# Mutating a nanobody against an Aquimarina A/B barrel protein

The surface this nanobody covers is mostly helical, with charged side chains set among hydrophobic ones and a little strand and loop at its edges. It belongs to a stress-response A/B barrel domain-containing protein from Aquimarina.

Target sequence: MIKGKLIHTVFFWLNNPDNDKERKTFEQGVSRLLNECEHITSSHLGTPAKTTKRPVIDTSYTYCIVVTFESIKEHDLYQEDPIHLKFIEENKNLWKKVQIYDSSSL

Starting nanobody: EVQLVESGGGVVQPGGSLRLSCAASGFTYEMLVDYWYRQAAGIERELIAAISSSGIIYYVDSVKGRFTISRDNSENTMYLQMNSLRAEDTGLYYCARLYYDYSFPDFFQGIELSWGQGTLVTVSS

Predicted starting complex, target first:
Amino acid sequence: MIKGKLIHTVFFWLNNPDNDKERKTFEQGVSRLLNECEHITSSHLGTPAKTTKRPVIDTSYTYCIVVTFESIKEHDLYQEDPIHLKFIEENKNLWKKVQIYDSSSL
Amino acid sequence: EVQLVESGGGVVQPGGSLRLSCAASGFTYEMLVDYWYRQAAGIERELIAAISSSGIIYYVDSVKGRFTISRDNSENTMYLQMNSLRAEDTGLYYCARLYYDYSFPDFFQGIELSWGQGTLVTVSS
Repeated sequence: MIKGKLIHTVFFWLNNPDNDKERKTFEQGVSRLLNECEHITSSHLGTPAKTTKRPVIDTSYTYCIVVTFESIKEHDLYQEDPIHLKFIEENKNLWKKVQIYDSSSL
Repeated sequence: EVQLVESGGGVVQPGGSLRLSCAASGFTYEMLVDYWYRQAAGIERELIAAISSSGIIYYVDSVKGRFTISRDNSENTMYLQMNSLRAEDTGLYYCARLYYDYSFPDFFQGIELSWGQGTLVTVSS
């Protein structure tokens, strides 16, 4: 059962997805963000899973980050948190594209 | 161009207080976060406090309860009230501002960090 009523899903495409040093830098930055922000209910950091390939599966991204919140209020506090904004400033040069999907539980 | 000027540093005895100021200037941008960093001799800069444009505040554990960050929007000035100062608080204190430069259409490309020149705080007997 997924905890939290708002699911914030973020896909990152890195500039250099085969560069091990840049991947470690990004992963460390995300881990710090997810550990230091107090408004998060639950979180996930992952890469494209090696499930059976199908036309509907998009594996072009480098990382998938999922963060859940109890409500929009906690989401907004997270977005404005100095730690979250510091993560963006420190790491923005590592990626070329970000795609976000926010989803409310029925 | 964002310009930041710190003031209020000086020499103080252990247990004393200082109030640092950071006056910001510049146009055509949106302020996102103001930060205070400190740098002791031979050590990398350490983030110690931050305040967002909406008033969300962060402190590193070593200063919680002793330092207070605040901002006066009408004077575009950020403050750090430092109480119960210890010898280990000695260092060069920098303010920094994270802002969005309106000349960029993409938020992530437009985020910039500007630094002040630093103000020295010495806590000694």

Residues are numbered sequentially along each chain, without an antibody numbering scheme. Every structure and every effect on binding described here is computed, with nothing measured. Each mutant is made from the best design so far and compared with it.

## S52A+I56A

In the binder's CDR2, S52 rests against target P82, while I56 covers target L77, E80, D81 and P82. What happens when both become alanine?

Prediction: Binding is predicted to be much weaker, and the starting design stays. The mutant cannot be placed reliably on the target. Losing the broad contact of I56 is a plausible cause, though the two mutations are not separated.

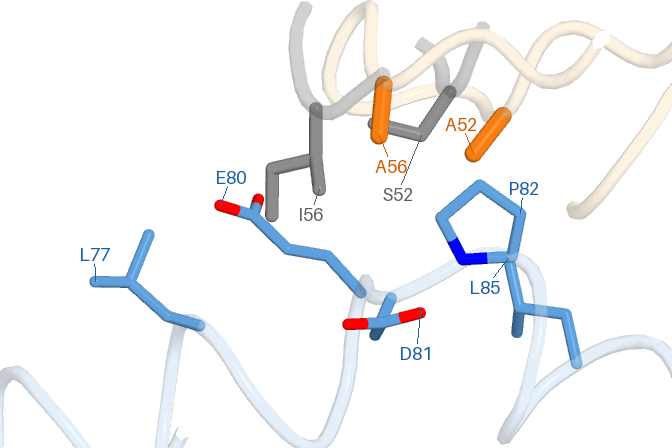
S52A+I56A near target L77, E80, D81 and P82, with old side chains gray, new ones orange and target residues blue. Only one of the repeated predictions is pictured each time, with dashes for its possible hydrogen bonds; a bond that most other predictions lack is treated as absent in the text.

## L98I+E112Q

In CDR3, binder L98 lies against target L85 and E89, while E112 has no lasting contact. How do isoleucine and glutamine fare?

Prediction: Predicted affinity increases, and both mutations are carried forward. I98 keeps the same partners, Q112 grazes target K92, and the backbone of binder Q109 gains a hydrogen bond to K92. Either altered branching or the removal of a negative charge near target E89 may help the loop settle.

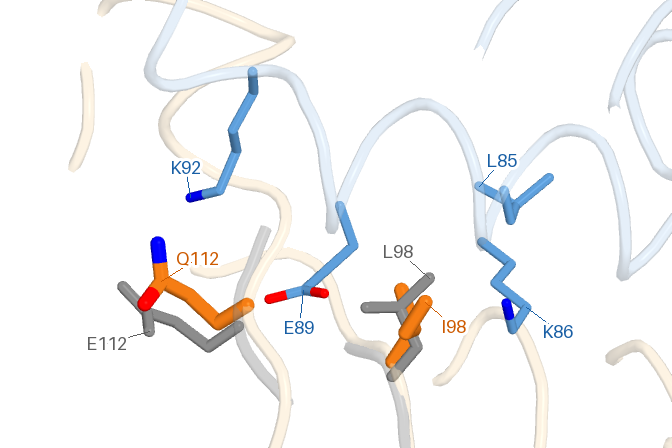
L98I+E112Q with target L85, E89 and K92.

## F108Y

Binder F108, in CDR3, sits in a hydrophobic patch formed by target I88, W95 and V98. What does adding a hydroxyl to its ring do?

Prediction: The mutation is predicted to weaken binding and is dropped. Y108 keeps those partners and also reaches target I100, but binder Q109 loses its hydrogen bond to target K92. Accommodating a polar group here may shift the loop.

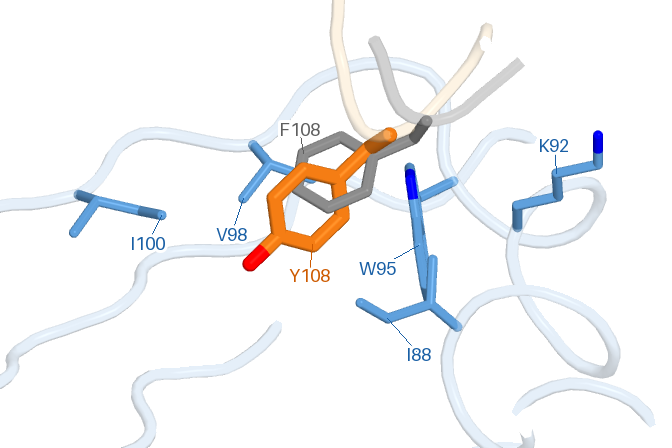
F108Y among target I88, W95, V98 and I100.

## I56R+F108M

Binder I56 touches target L77, E80 and P82, and F108 occupies the hydrophobic patch. What follows from a charged arginine at the first site and a flexible methionine at the second?

Prediction: Predicted affinity decreases sharply, so neither is kept. R56 touches L77 and forms a salt bridge with E80 but leaves P82, while M108 retains the patch contacts. Binder Y35 loses its hydrogen bond to the backbone of target K86, and framework residues Y37 and L47 also part from K86, suggesting that the whole nanobody shifts.

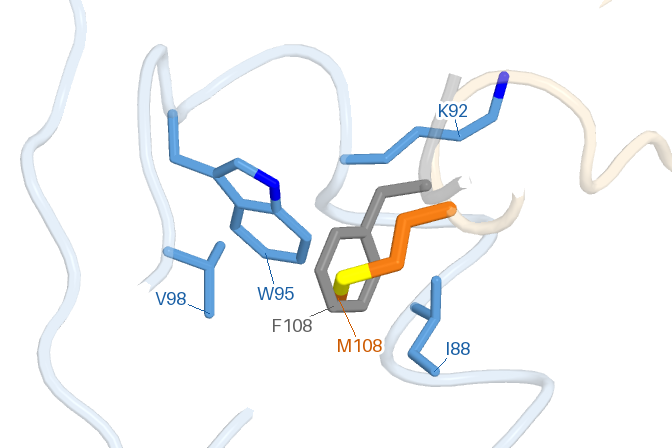
F108M beside target I88, W95 and V98.

## L113R

Binder L113, in CDR3, leans on target E89. How does a positive charge fare beside this acidic residue?

Prediction: Predicted binding is weaker, and the mutant is set aside. R113 forms salt bridges with target E89 and E90, but binder I98 loses target L85, and binder Q109 loses its hydrogen bond to target K92. In this version of CDR3, pairing the charges may cost too much fit elsewhere.

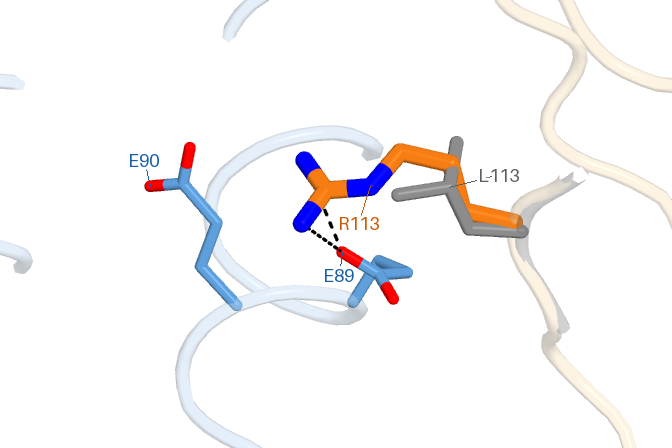
L113R with target E89 and E90.

## L113Y

What if the same binder leucine, lying against target E89, becomes an aromatic tyrosine?

Prediction: This is predicted to be very harmful, and leucine stays. No dependable arrangement of the complex emerges. A broad, rigid ring may fit poorly against the target helix.

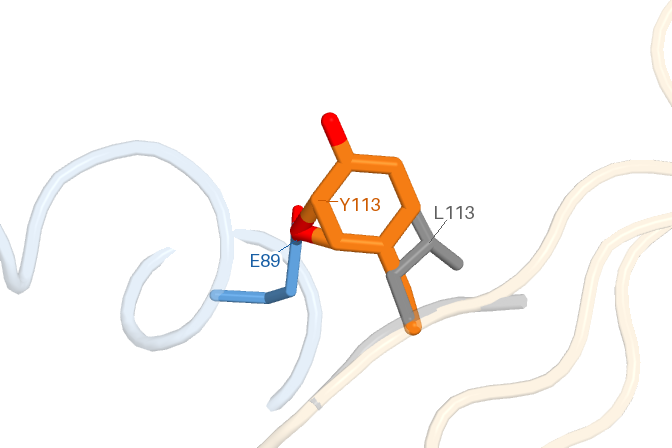
L113Y next to target E89.

## F108Y+Q112N

Binder F108 contacts target I88, W95 and V98, while Q112 only brushes target K92. How does tyrosine at 108 fare alongside a shorter amide at 112?

Prediction: Predicted affinity decreases, and the pair is dropped. Y108 meets target I88 and I100 but leaves W95 and V98, and N112 grazes target E89 and K92. Binder F107 gains target L85, while binder Q109 loses its bond to K92. Tyrosine again appears to unsettle the loop, and asparagine does not make up for it.

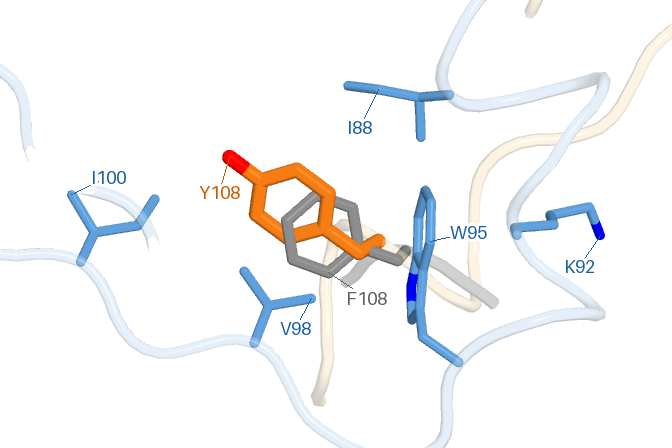
F108Y with target I88, W95, V98 and I100.

## Y58Q+F108L

Binder Y58, in CDR2, rests on target I83, and F108 fills the hydrophobic patch. What happens when both rings give way to smaller side chains?

Prediction: The pair is predicted to weaken binding and is not kept. Q58 hydrogen-bonds to target D81 and touches P82 and I83. However, L108 misses target W95, and binder Y35 and Y37 lose target K86. These losses probably outweigh the new hydrogen bond, though neither mutation can be blamed alone.

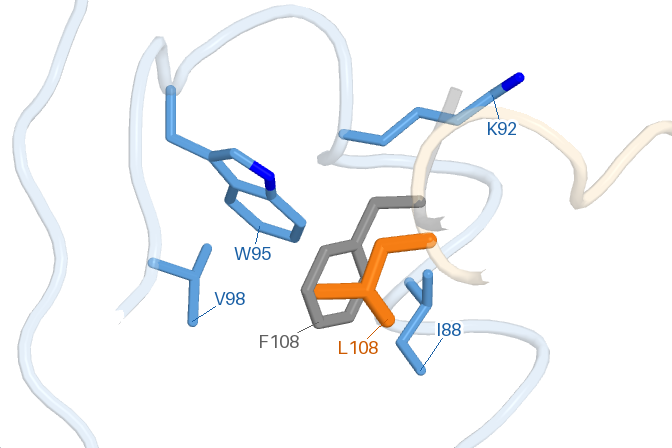
F108L near target I88, W95 and V98.

## I56R+I98V

Binder I56 lies over target L77, E80 and P82, and I98 meets target L85 and E89. What do arginine and the shorter valine do together?

Prediction: Predicted binding is far weaker, so both isoleucines remain. The modelled complex is too uncertain to supply contacts. A second poor result involving R56 suggests that this site prefers a compact hydrophobic group, but valine may contribute.

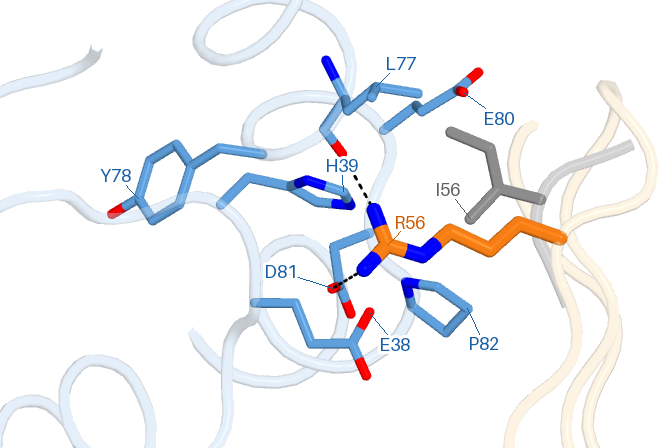
I56R with target L77, E80, D81 and P82.

## I111K+L113Y

In CDR3, binder I111 nestles against target I88 and E89, with its backbone hydrogen-bonded to target K92. Binder L113 also touches E89. What is the effect of lysine and tyrosine here?

Prediction: Predicted affinity decreases greatly, and the mutant is discarded. It finds no well-defined position on the target. L113Y alone does the same, so little can be inferred about the lysine.

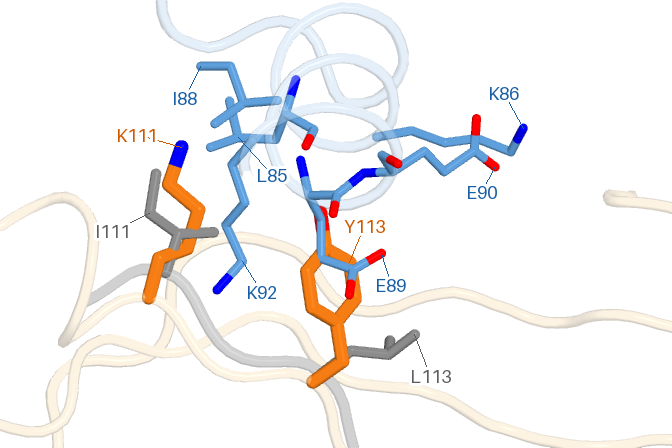
I111K+L113Y laid onto the earlier design's pose, near target I88, E89 and K92.

## S52N

Binder S52 makes only light contact with target E80 and P82. How does a larger polar side chain fare?

Prediction: Asparagine is predicted to be harmful, and serine stays. N52 hydrogen-bonds to the backbone of E80, but binder I56 loses P82 and binder Y37 loses target K86. The added bulk may push other contacts apart.

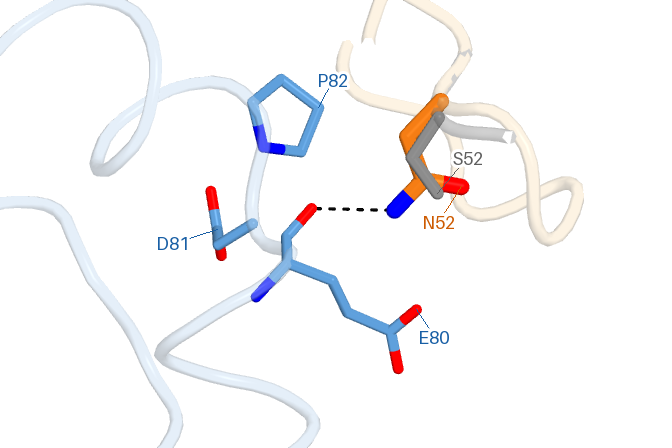
S52N beside target E80, D81 and P82.

## V33L+Y35F

In CDR1, binder V33 touches target P82 and L85. Binder Y35 lies against target P82 and K86 and hydrogen-bonds to their backbones. What if valine grows to leucine and tyrosine loses its hydroxyl?

Prediction: The pair is predicted to weaken binding severely and is dropped. With no reliable placement, the cause is uncertain. Leucine may crowd the helix, and phenylalanine cannot make the tyrosine's side-chain hydrogen bonds.

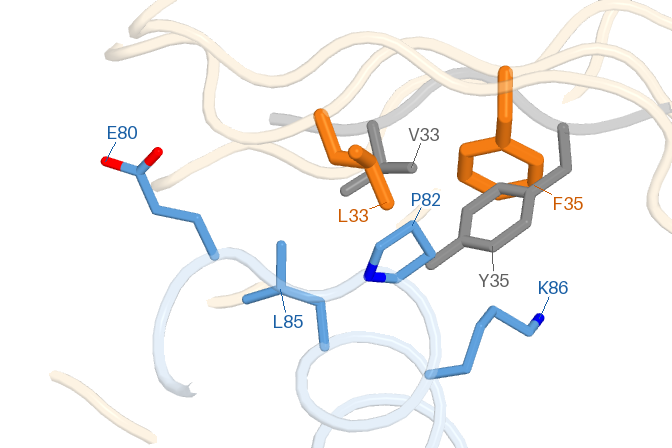
V33L+Y35F with target P82, L85 and K86.

## I111A

Binder I111 meets target I88 and E89 and bonds to target K92 through its backbone. What does trimming it to alanine do?

Prediction: Predicted binding is much weaker, and isoleucine is retained. The complex becomes poorly defined. Since alanine has the same backbone groups, the hydrophobic side chain probably helps anchor CDR3.

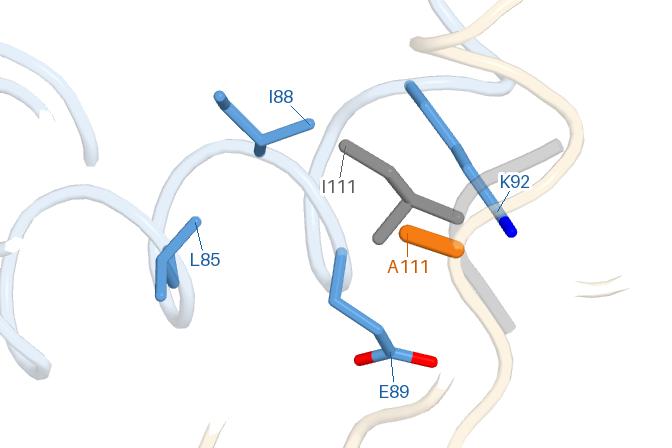
I111A near target I88, E89 and K92.

## V33F+Y35F

Binder V33 contacts target P82 and L85, while Y35 bonds to the backbones of target P82 and K86. How does phenylalanine fare at both positions?

Prediction: Predicted affinity decreases steeply, and neither mutation is kept. No trustworthy binding geometry is found. As with V33L+Y35F, the cause could be extra bulk at 33, the missing hydroxyl at 35, or both.

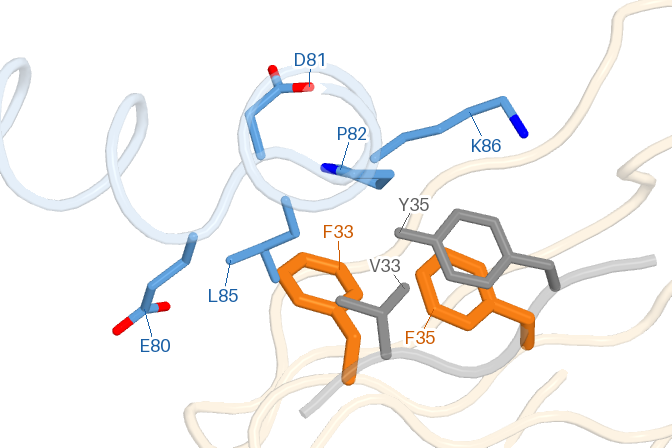
V33F+Y35F beside target P82, L85 and K86.

## V33K

Binder V33 faces the nonpolar side chains of target P82 and L85. What happens if it alone changes, to lysine?

Prediction: Lysine is predicted to be very harmful and is rejected. The nanobody has no clear seat on the target. A long, charged side chain probably lacks both room and a nearby partner here.

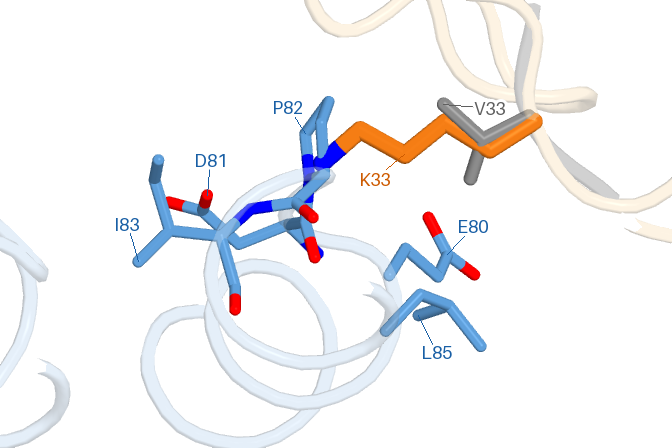
V33K laid onto the earlier design's pose, near target P82 and L85.

## L113F

Binder L113 rests on target E89. What does an aromatic ring without a hydroxyl do there?

Prediction: Predicted binding is far weaker, and the best design so far is unchanged. F113 still touches E89, binder Y37 gains a hydrogen bond to target K86, and binder Y35 loses its packing against target P82. These small changes do not explain so large an effect, but both rings tried at 113 fare badly.

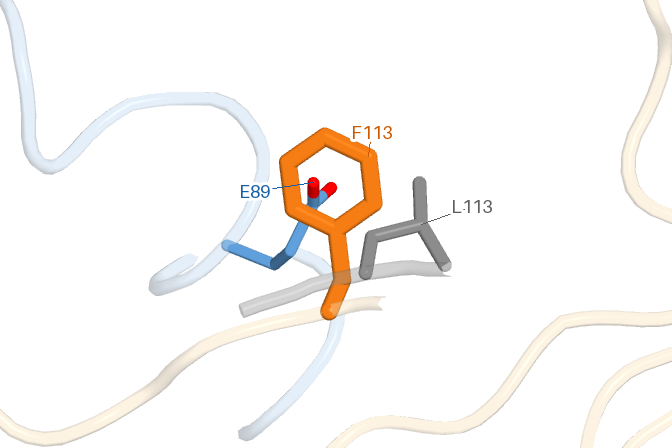
L113F next to target E89.

## V33A

What if binder V33, in contact with target P82 and L85, shrinks to alanine?

Prediction: The mutation is predicted to strengthen binding and is carried forward. A33 keeps P82 but gives up L85, and binder Y35 loses its packing and hydrogen bond with target K86. These losses do not explain the gain. A small residue may let the helix sit more comfortably, which would fit the poor results of mutants with larger ones here.

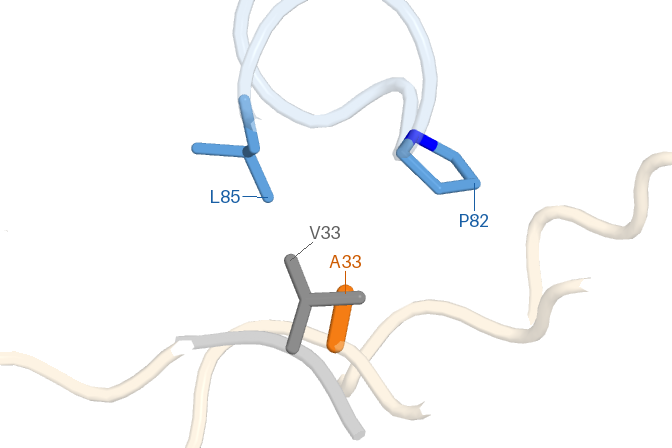
V33A with target P82 and L85.

## I56R+L113Y

With A33 in place, binder I56 covers target L77, E80, D81 and P82, and L113 still meets target E89. How do arginine and tyrosine fare in this setting?

Prediction: Predicted affinity decreases greatly, and the pair is dropped. Its position on the target is uncertain. Both mutations appear in earlier poor mutants, and A33 apparently does not make the combination tolerable.

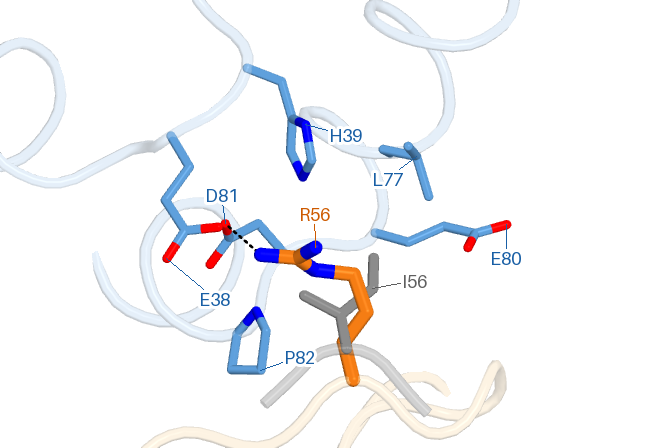
I56R near target L77, E80, D81 and P82.

## Y102P+L113R

In CDR3, binder Y102 has no consistent contact with the target, while L113 touches target E89. What do proline and arginine do together?

Prediction: Predicted binding is much stronger, and both mutations are kept. P102 makes no lasting contact either, while R113 lies against E89 and forms salt bridges with target E89 and E90. Binder Y35, S52 and Q109 gain packing against target K86, P82 and K92, respectively.

Proline restricts the backbone and may hold CDR3 in a shape that accommodates the salt bridges. However, this mutant differs from the earlier L113R mutant by both P102 and A33, so proline cannot take sole credit.

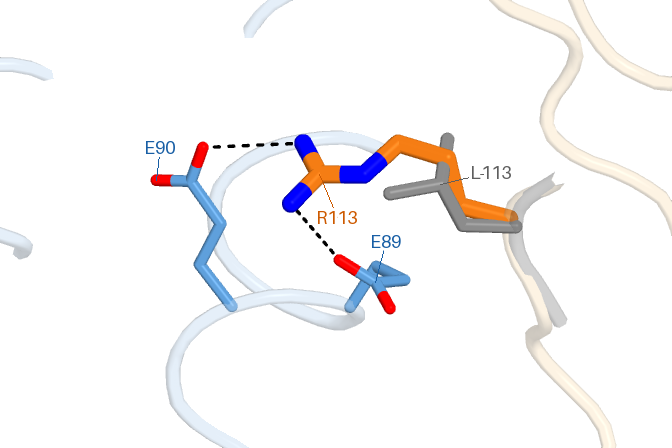
L113R beside target E89 and E90.

## V33A+L98I+Y102P+E112Q+L113R

The best design overall carries these five mutations. Its predicted binding is much stronger than that of the starting nanobody, and its interface is modelled with confidence.

Final sequence: EVQLVESGGGVVQPGGSLRLSCAASGFTYEMLADYWYRQAAGIERELIAAISSSGIIYYVDSVKGRFTISRDNSENTMYLQMNSLRAEDTGLYYCARIYYDPSFPDFFQGIQRSWGQGTLVTVSS

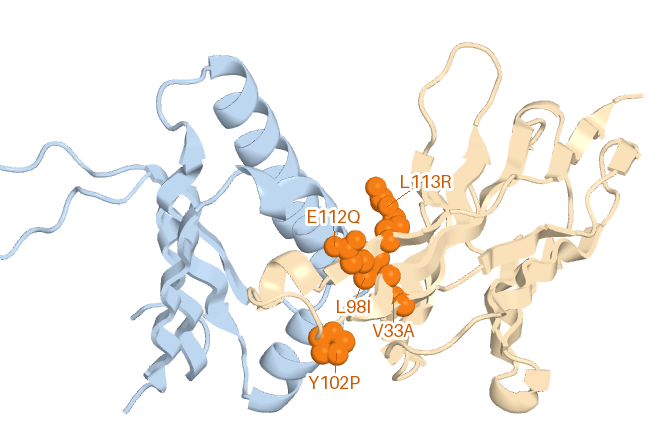
The whole final complex, with the target pale blue, the binder pale orange and side chains that differ from the start as orange spheres.

## What this target wants from a binder

Around target P82, the predictions favor small binder residues, A33 and S52, beside a hydrophobic I56 and a Y35 that hydrogen-bonds to the target backbone. Binder S54 bonds to target E80, Y58 covers target I83, and framework Y37 and L47 meet target K86.

In CDR3, they favor phenylalanine at 108 for the patch of target I88, W95 and V98, and branched hydrophobic residues at 98 and 111 along the helix. The backbones of binder Q109 and I111 hold target K92. Arginine at 113 pairs with target E89 and E90, but is favored only in the design that also has P102 and A33.

The predictions argue against aromatic rings at binder position 113, lysine at 33, asparagine at 52, tyrosine at 108 and alanine at 111. Bulky hydrophobic residues at 33, phenylalanine at 35 and replacements for I56 also look unfavorable, though they appear only in paired mutations. Throughout, a new hydrogen bond or salt bridge tends to be favored only when the surrounding packing survives.